Engineer: The target is a DUF7344 domain-containing protein from Halobacteria.

Target sequence: MSRLDMVGLLMSNTEQQITTETALELLAKQQRRRILRRVADTPGETPVDRLSNGSREGDSPPPDDDSSPERGRIELHHVHLPKLQEADVIEYDADRGVVRRGREFRDVFGLLETIDEHRE

Starting binder: PSPRLRRLARALRRLIKNATPEDVVVAYVGFQAFALQNKKYIQVVFAMTRNPLFQKKFQQYLESLSPDERERFIKTQTKIMRKLKRMAAQ

This is the structural model for those sequences.
């Protein structure tokens, strides 16, 4: 049983762990789910360029939010990476332009895997 | 209802209103996963299913799936909801 898989066993009454609500808020945005999957697929550090240019969503048609490549880069650097870093899901090294897994990564990504399994 | 549950209910209503169908369904499936481990989330799942806007976005999500994806998703959803209903009856 993973630490985050079916997370209810360990989430009750723990104010210093990522909350259920926070984890789901992070995962309820397609861009953040794509970031986490890319980080999970990349050994070691993930270049940020790889996160802003997904193979299927690079210049794709507009999603529900603004799909311009410029807006996507702005949101990546100013919204999504900071939110993931604040929750300790990733560690972002802006000087080197890389991202790596943070302390909460395994738990949050495990939840994403569970969600994906239940959707497949 | 507790203050935490009221805050969660407000957050869920905002999510349902403002998010894409796929993002809404991801959150919903996440609450189902929590509900399978902790009965207190079962009521959250049931409350979401009664929301008319959620029902609309859930249907939009189903329509976005290929026929094979849709069939598998419905089968999984039927199994999960059946189990949640049994847990709620205990």
């Amino acid at each position: 049983m993973s630490r985050l898989d079916m997370v209810g066993l360990l989430m009750s009454n723990t104010e210093q762990q990522i909350t259920t609500e926070t984890a789901l808020e992070l995962l309820a945005k397609q861009q953040r789910r794509r970031i986490l999957r890319r980080v999970a697929d990349t050994p070691g550090e993930t270049p940020v360029d790889r996160l802003s240019n997904g193979s299927r969503e690079g210049d794709s048609p507009p999603p529900d939010d603004d799909s311009s490549p410029e807006r996507g880069r702005i949101e990546l650097h100013h919204v999504h990476l900071p939110k993931l870093q604040e929750a300790d899901v990733i560690e972002y090294d802006a000087d080197r332009g890389v991202v790596r897994r943070g302390r909460e990564f395994r738990d949050v990504f495990g939840l994403l895997e569970t969600i994906d399994e239940h959707r497949e | 209802p507790s203050p935490r549950l009221r805050r969660l209910a407000r957050a869920l209503r905002r999510l349902i209103k403002n998010a894409t169908p796929e993002d809404v369904v991801v959150a919903y499936v996440g609450f189902q996963a929590f509900a399978l481990q902790n009965k207190k989330y079962i009521q959250v799942v049931f409350a979401m299913t009664r929301n008319p806007l959620f029902q609309k976005k859930f249907q939009q999500y189903l329509e976005s799936l290929s026929p094979d994806e849709r069939e598998r998703f419905i089968k999984t959803q039927t199994k999960i909801m059946r189990k949640l209903k049994r847990m709620a009856a205990q």

Analyst: All structures and outcomes here are computed predictions, untested by experiment.

Engineer: The first candidate changes the binder by V26Q, V29Y and T76Y. In helix 2, V26 rests against target R33, I115 and R119, and V29 against I115, H118 and R119. In helix 5, T76 meets target H118. Is affinity predicted to rise or fall?

Analyst: It falls sharply in the prediction, with no reliable placement. Larger, more polar groups may not fit where the valines sit.

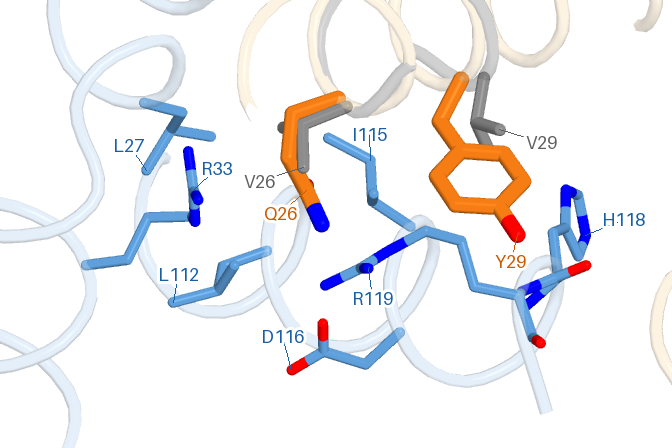
V26Q and V29Y overlaid on the parent pose near target I115 and R119, with old side chains gray, new ones orange and target residues blue. Dashes in these pictures mark polar contacts in a single prediction; only those that persist from model to model count as bonds in the text.

Engineer: Next come A27I, V29A and I80S. Besides V29, these alter helix 2's A27, which grazes target L24 and A28, and helix 5's I80, which contacts target H118. Stronger or weaker?

Analyst: Predicted binding is much weaker, and the docking is uncertain. Lost nonpolar contact or crowding at binder position 27 could be responsible.

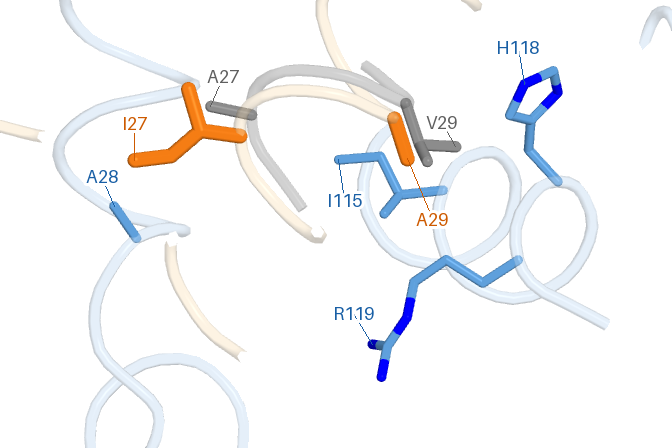
V29A and A27I with target A28, I115, H118 and R119.

Engineer: Consider D23Y, G30I and T76Y. Helix 2's D23 touches target A28 and K29, hydrogen-bonds to the Q30 backbone and forms a salt bridge with R33. Binder G30 skims target L24 and I115. Better, worse or a tie?

Analyst: Far worse, with no dependable complex predicted. Tyrosine removes the charge suited to target R33, and isoleucine may obstruct the helix's approach.

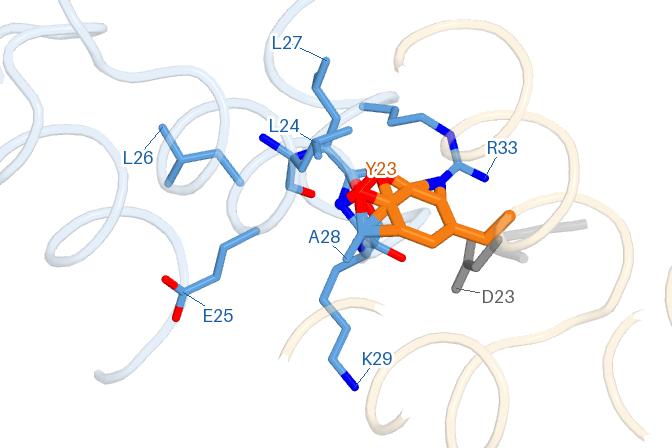
D23Y near target A28, K29 and R33.

Engineer: T20K, V26S and V29M replace a binder loop residue with no lasting contact and both interface valines. Do they improve binding?

Analyst: No, predicted binding is much worse, with no clear pose. Short, branched nonpolar side chains may suit the surface around target I115 better.

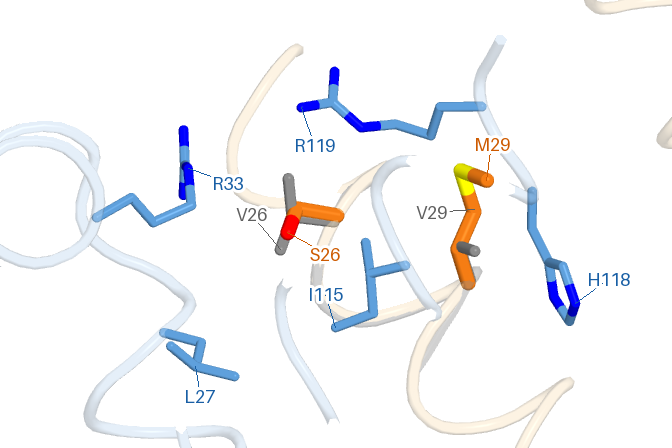
V26S and V29M overlaid on the parent pose near target R33, I115 and R119.

Engineer: A33V and F34L are in helix 2. A33 brushes target T114 and H118, while F34 lies against target T20, L24 and L111. Is affinity gained or lost?

Analyst: A large gain is predicted, and this becomes the parent sequence. V33 settles against target T114 and H118, while L34 keeps only target T20. Valine plausibly fills space that alanine leaves, though neither change appears alone.

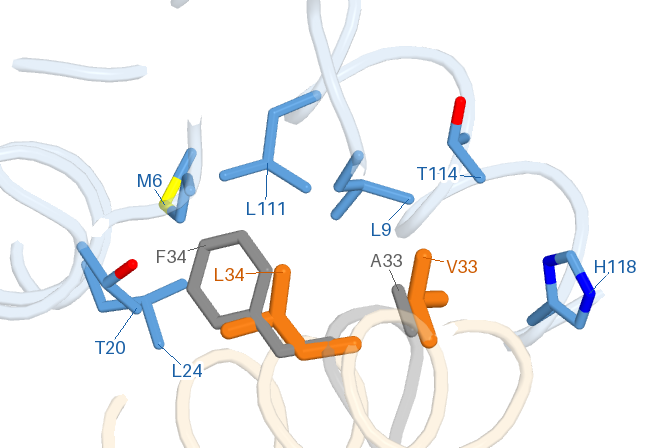
F34L and A33V with target T20, L24, T114 and H118.

Engineer: Now L15I and L34F. Helix 1's L15 just reaches target A28, and L34 contacts target T20. A stronger binder or a weaker one?

Analyst: Neither; predicted binding is equivalent, so the parent sequence stays. I15 meets target E25 and A28, and F34 meets target M11, T20, L24 and L111. Helix 1 gains further contacts, including an R7 salt bridge to target E21, while binder Y41 loses its packing against target T20. The added contacts bring no evident benefit.

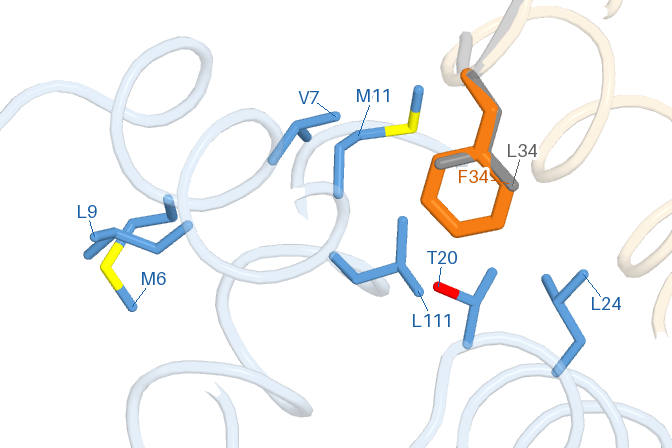
L34F near target M11, T20, L24 and L111.

Engineer: How would you tag L5I, D23Q and G30M? Helix 1's L5 has no regular partner, D23 pairs with target R33, and G30 sits close to target L24 and I115.

Analyst: Far worse, with no trustworthy predicted pose. Glutamine cannot keep the salt bridge, and methionine may need more room than glycine leaves.

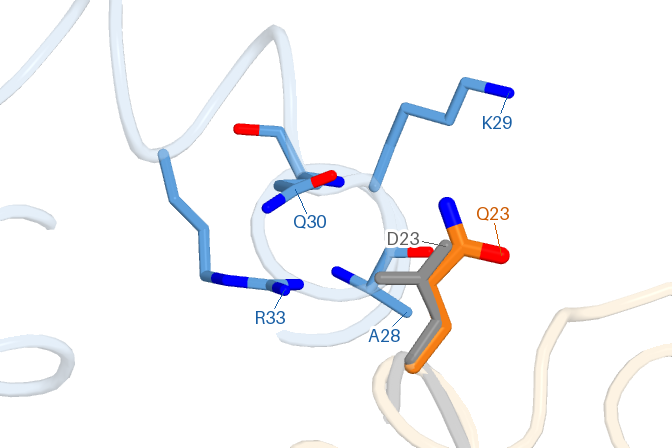
D23Q overlaid on the parent pose near target A28, K29, Q30 and R33.

Engineer: Do R4E, M48L and T76K help? Helix 1's R4 forms a salt bridge with target E21, helix 3's M48 has no stable contact, and T76 touches target H118.

Analyst: No, they are predicted to be roughly neutral and aren't kept. E4 only grazes target E21, and L48 stays uninvolved. K76 retains target H118 and hydrogen-bonds to the E117 and E120 backbones, while binder V29 loses target R119 and binder I80 loses target H118. Gains and losses may cancel.

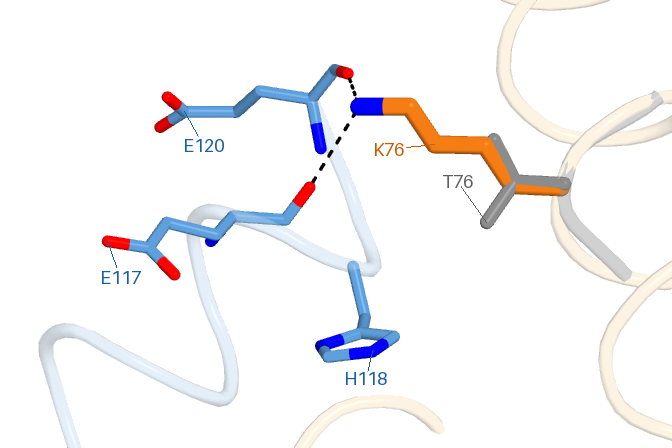
T76K with target E117, H118 and E120.

Engineer: Take E22R and I80H. Helix 2's E22 forms salt bridges with target R33 and R119, and I80 leans on target H118. What happens to affinity?

Analyst: Predicted affinity drops steeply, leaving the binder's position unresolved. An arginine facing two target arginines is probably repelled, although I80H may contribute.

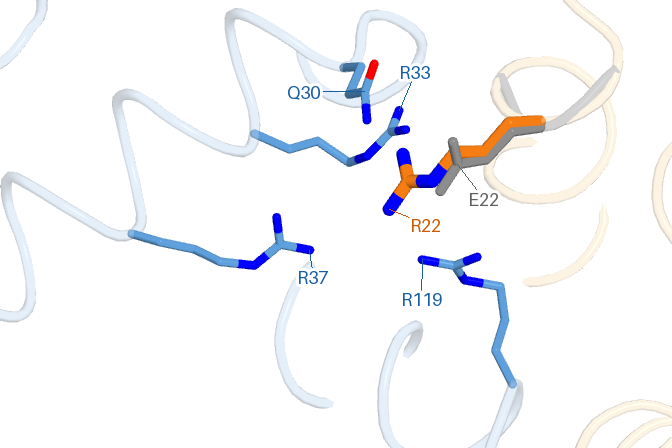
E22R overlaid on the parent pose near target R33 and R119.

Engineer: R4E again replaces the partner of target E21, now with Y28F at a helix 2 position lacking steady contact. Stronger or weaker?

Analyst: Neither, by prediction, so the parent sequence stands. The pose shifts, and neither new residue holds onto the target. R4's salt bridge looks dispensable.

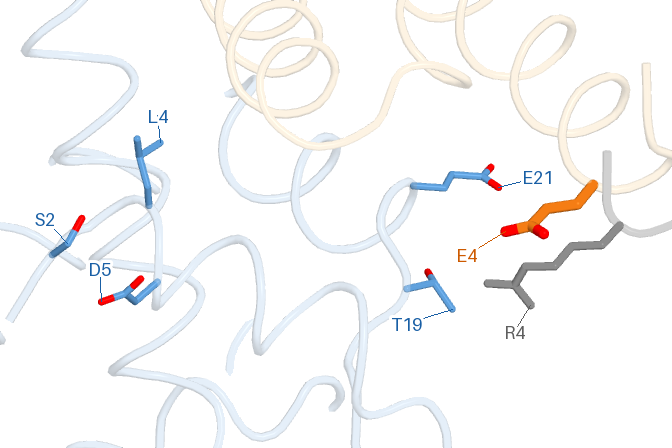
R4E near target T19 and E21.

Engineer: Here are V29I, G30K and Y41W. V29 and G30 lie by target I115, and helix 3's Y41 touches and hydrogen-bonds to target T20. Better, worse or tied?

Analyst: Far worse, and no convincing complex is predicted. Every candidate so far that enlarges binder G30 fares badly, suggesting tight space, though each carries other changes.

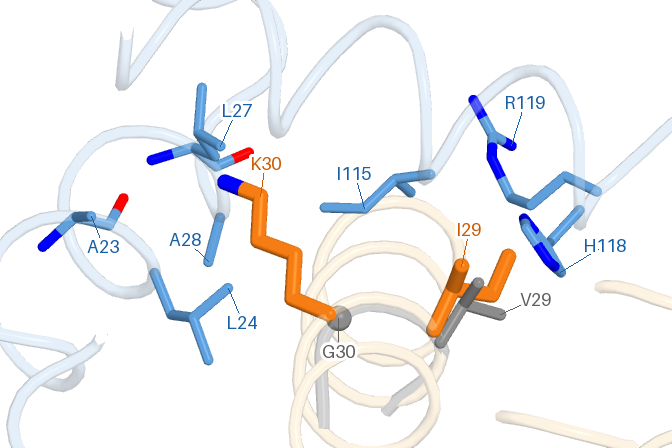
V29I and G30K overlaid on the parent pose near target L24, L27 and I115.

Engineer: Is binding improved by F73W and I80T? In helix 5, F73 rests on target R119 and I80 on target H118.

Analyst: No, predicted binding is worse. W73 keeps target R119, but T80 hardly reaches target H118 and binder T76 loses it, although binder L34 gains target L24. Thinner packing around that histidine may be the cost.

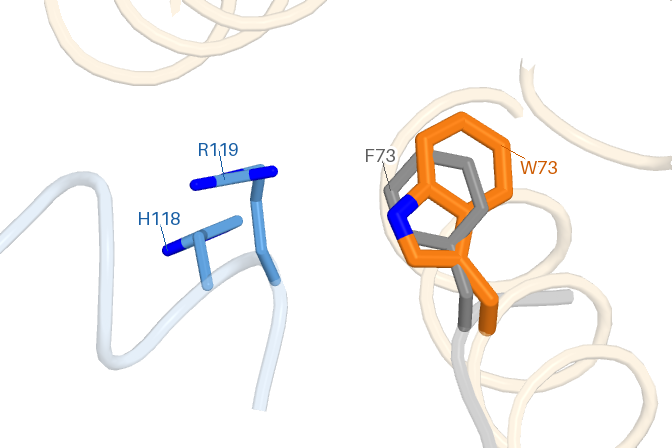
F73W with target H118 and R119.

Engineer: With Q37D and Y41H, does affinity rise or fall? Helix 2's Q37 has no consistent partner, while Y41 hydrogen-bonds to target T20.

Analyst: Neither; predicted affinity is conserved, and the parent sequence remains. Neither new residue engages the target, so the tyrosine's bond appears to add little.

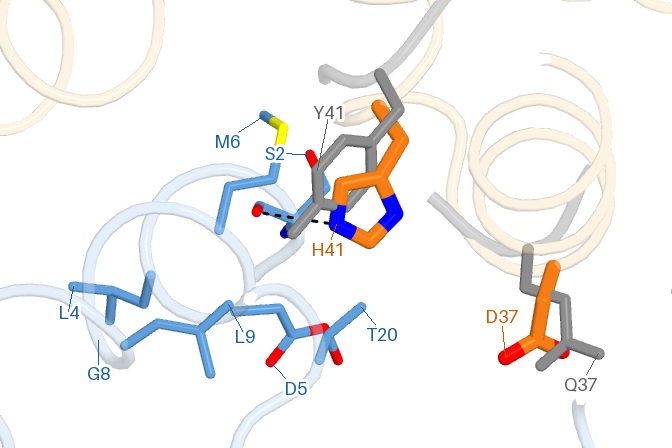
Y41H and Q37D near target M6, L9 and T20.

Engineer: This candidate combines L15I, F31L and L34F. L15 brushes target A28, helix 2's F31 presses on target L24, and L34 meets target T20. Stronger or weaker?

Analyst: Stronger in the prediction, and it becomes the parent sequence. I15 contacts target E25 and A28, L31 only skims target L24, and F34 covers target T20, L24 and L111. The pose shifts: binder R7 and R14 form salt bridges with target E21 and E25 respectively, binder A11 meets target E25, and V33 loses target H118. Since L15I with L34F only tied, F31L makes the difference in this background, perhaps by letting helix 1 settle closer.

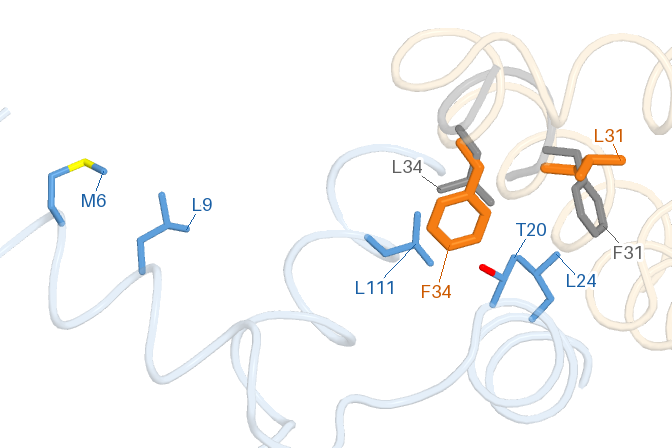
L34F and F31L with target T20, L24 and L111.

Engineer: What tag goes on L31F with Y61E? L31 lightly touches target L24, and helix 4's Y61 hydrogen-bonds to target R119.

Analyst: Worse, as modelled. F31 packs against target L24, and E61 loses hold of the target. Binder V26 loses target L27, while V33 trades target L111 for H118. Both the restored bulk and the missing hydrogen bond could matter.

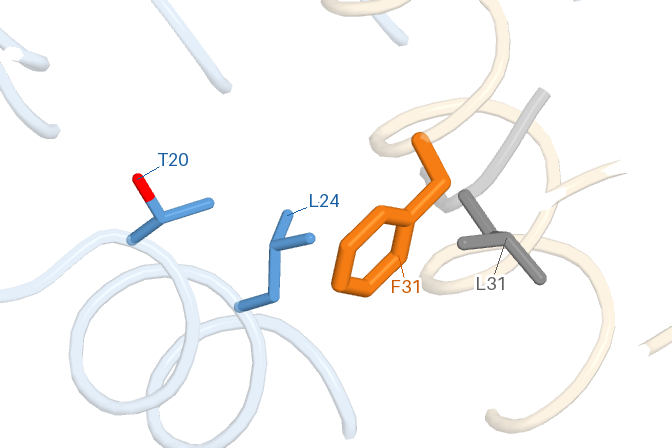
L31F with target T20 and L24.

Engineer: Do T20H, D23S and V26N improve binding? The binder's loop residue T20 has no fixed partner, D23 bridges to target R33, and V26 nestles among target L27, R33, I115 and R119.

Analyst: No, predicted binding is far worse, with no settled arrangement. Losing the charge and putting a polar amide into a largely nonpolar contact probably both hurt.

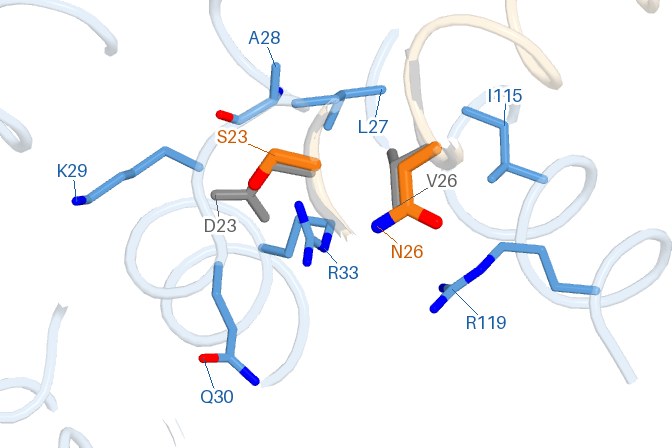
V26N and D23S overlaid on the parent pose near target L27, R33 and I115.

Engineer: In helix 2, F34E and L36P replace the ring against target T20, L24 and L111 and a leucine grazing target H118. Is affinity gained or lost?

Analyst: Neither; computed affinity holds, and the parent sequence stays. E34 only brushes target T20 and L111, and P36 makes no lasting contact. Binder A11 gains target E21, and V33 regains target H118. The contacts don't readily explain this tolerance, especially as proline usually disrupts helices.

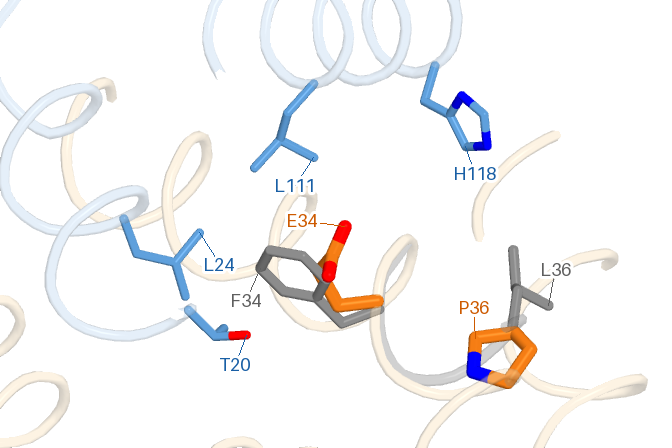
F34E and L36P with target T20, L24, L111 and H118.

Engineer: Is L8K with R72N stronger or weaker? Helix 1's L8 lies against target E21, and helix 5's R72 just reaches target E120.

Analyst: Much weaker, by prediction. Neither new residue keeps a contact, and the pose shifts. Binder R7 and R14 lose their salt bridges, and A11 leaves target E25. Those losses suggest L8 helps seat helix 1, though R72N may play a part.

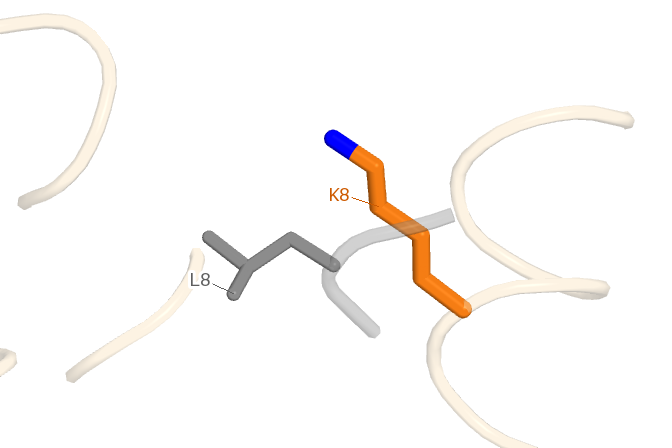
L8K, with the parent binder overlaid on the new pose.

Engineer: A19N and D23I alter a binder loop alanine skimming target A28 and the aspartate holding target R33 and the Q30 backbone. Better, worse or a tie?

Analyst: Far worse, with no credible placement predicted. Isoleucine's side chain can make neither polar interaction, which probably matters, though A19N comes with it.

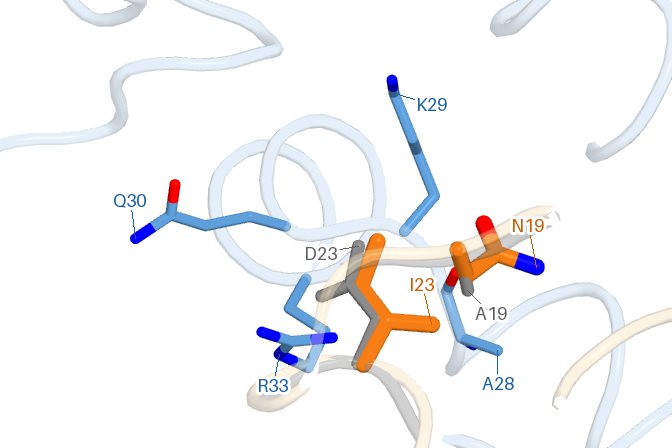
D23I and A19N overlaid on the parent pose near target A28, K29, Q30 and R33.

Engineer: Which candidate is best overall?

Analyst: The one carrying L15I, F31L and A33V, with position 34 back to phenylalanine. It is predicted to bind far better than the start.

Final binder: PSPRLRRLARALRRIIKNATPEDVVVAYVGLQVFALQNKKYIQVVFAMTRNPLFQKKFQQYLESLSPDERERFIKTQTKIMRKLKRMAAQ

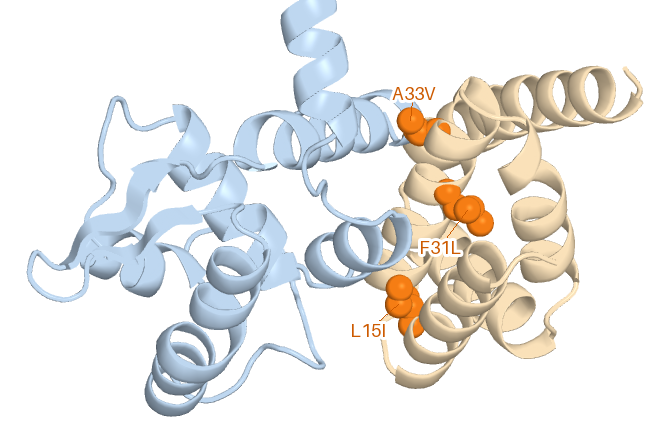
The final complex, with the target pale blue, the binder pale orange and side chains that differ from the start as orange spheres.

Engineer: What does this target want from a binder?

Analyst: The predictions favor a helix 2 with acidic E22 and D23 facing target R119 and R33, and compact nonpolar side chains at binder positions 26, 29 and 33 along the surface around target I115. They favor keeping glycine at 30, and leucine over phenylalanine at 31.

On helix 1, they favor nonpolar L8 and I15, with R7 and R14 opposite target E21 and E25. Binder Y61, F73 and I80 add a hydrogen bond and packing around target R119 and H118. Binder positions 4, 34 and 41 look more forgiving.

They argue against removing or reversing the charges at binder positions 22 and 23, adding bulk at 30, or putting polar side chains at 8, 26 and 80. Because the changes come in groups, most of these preferences are inferences.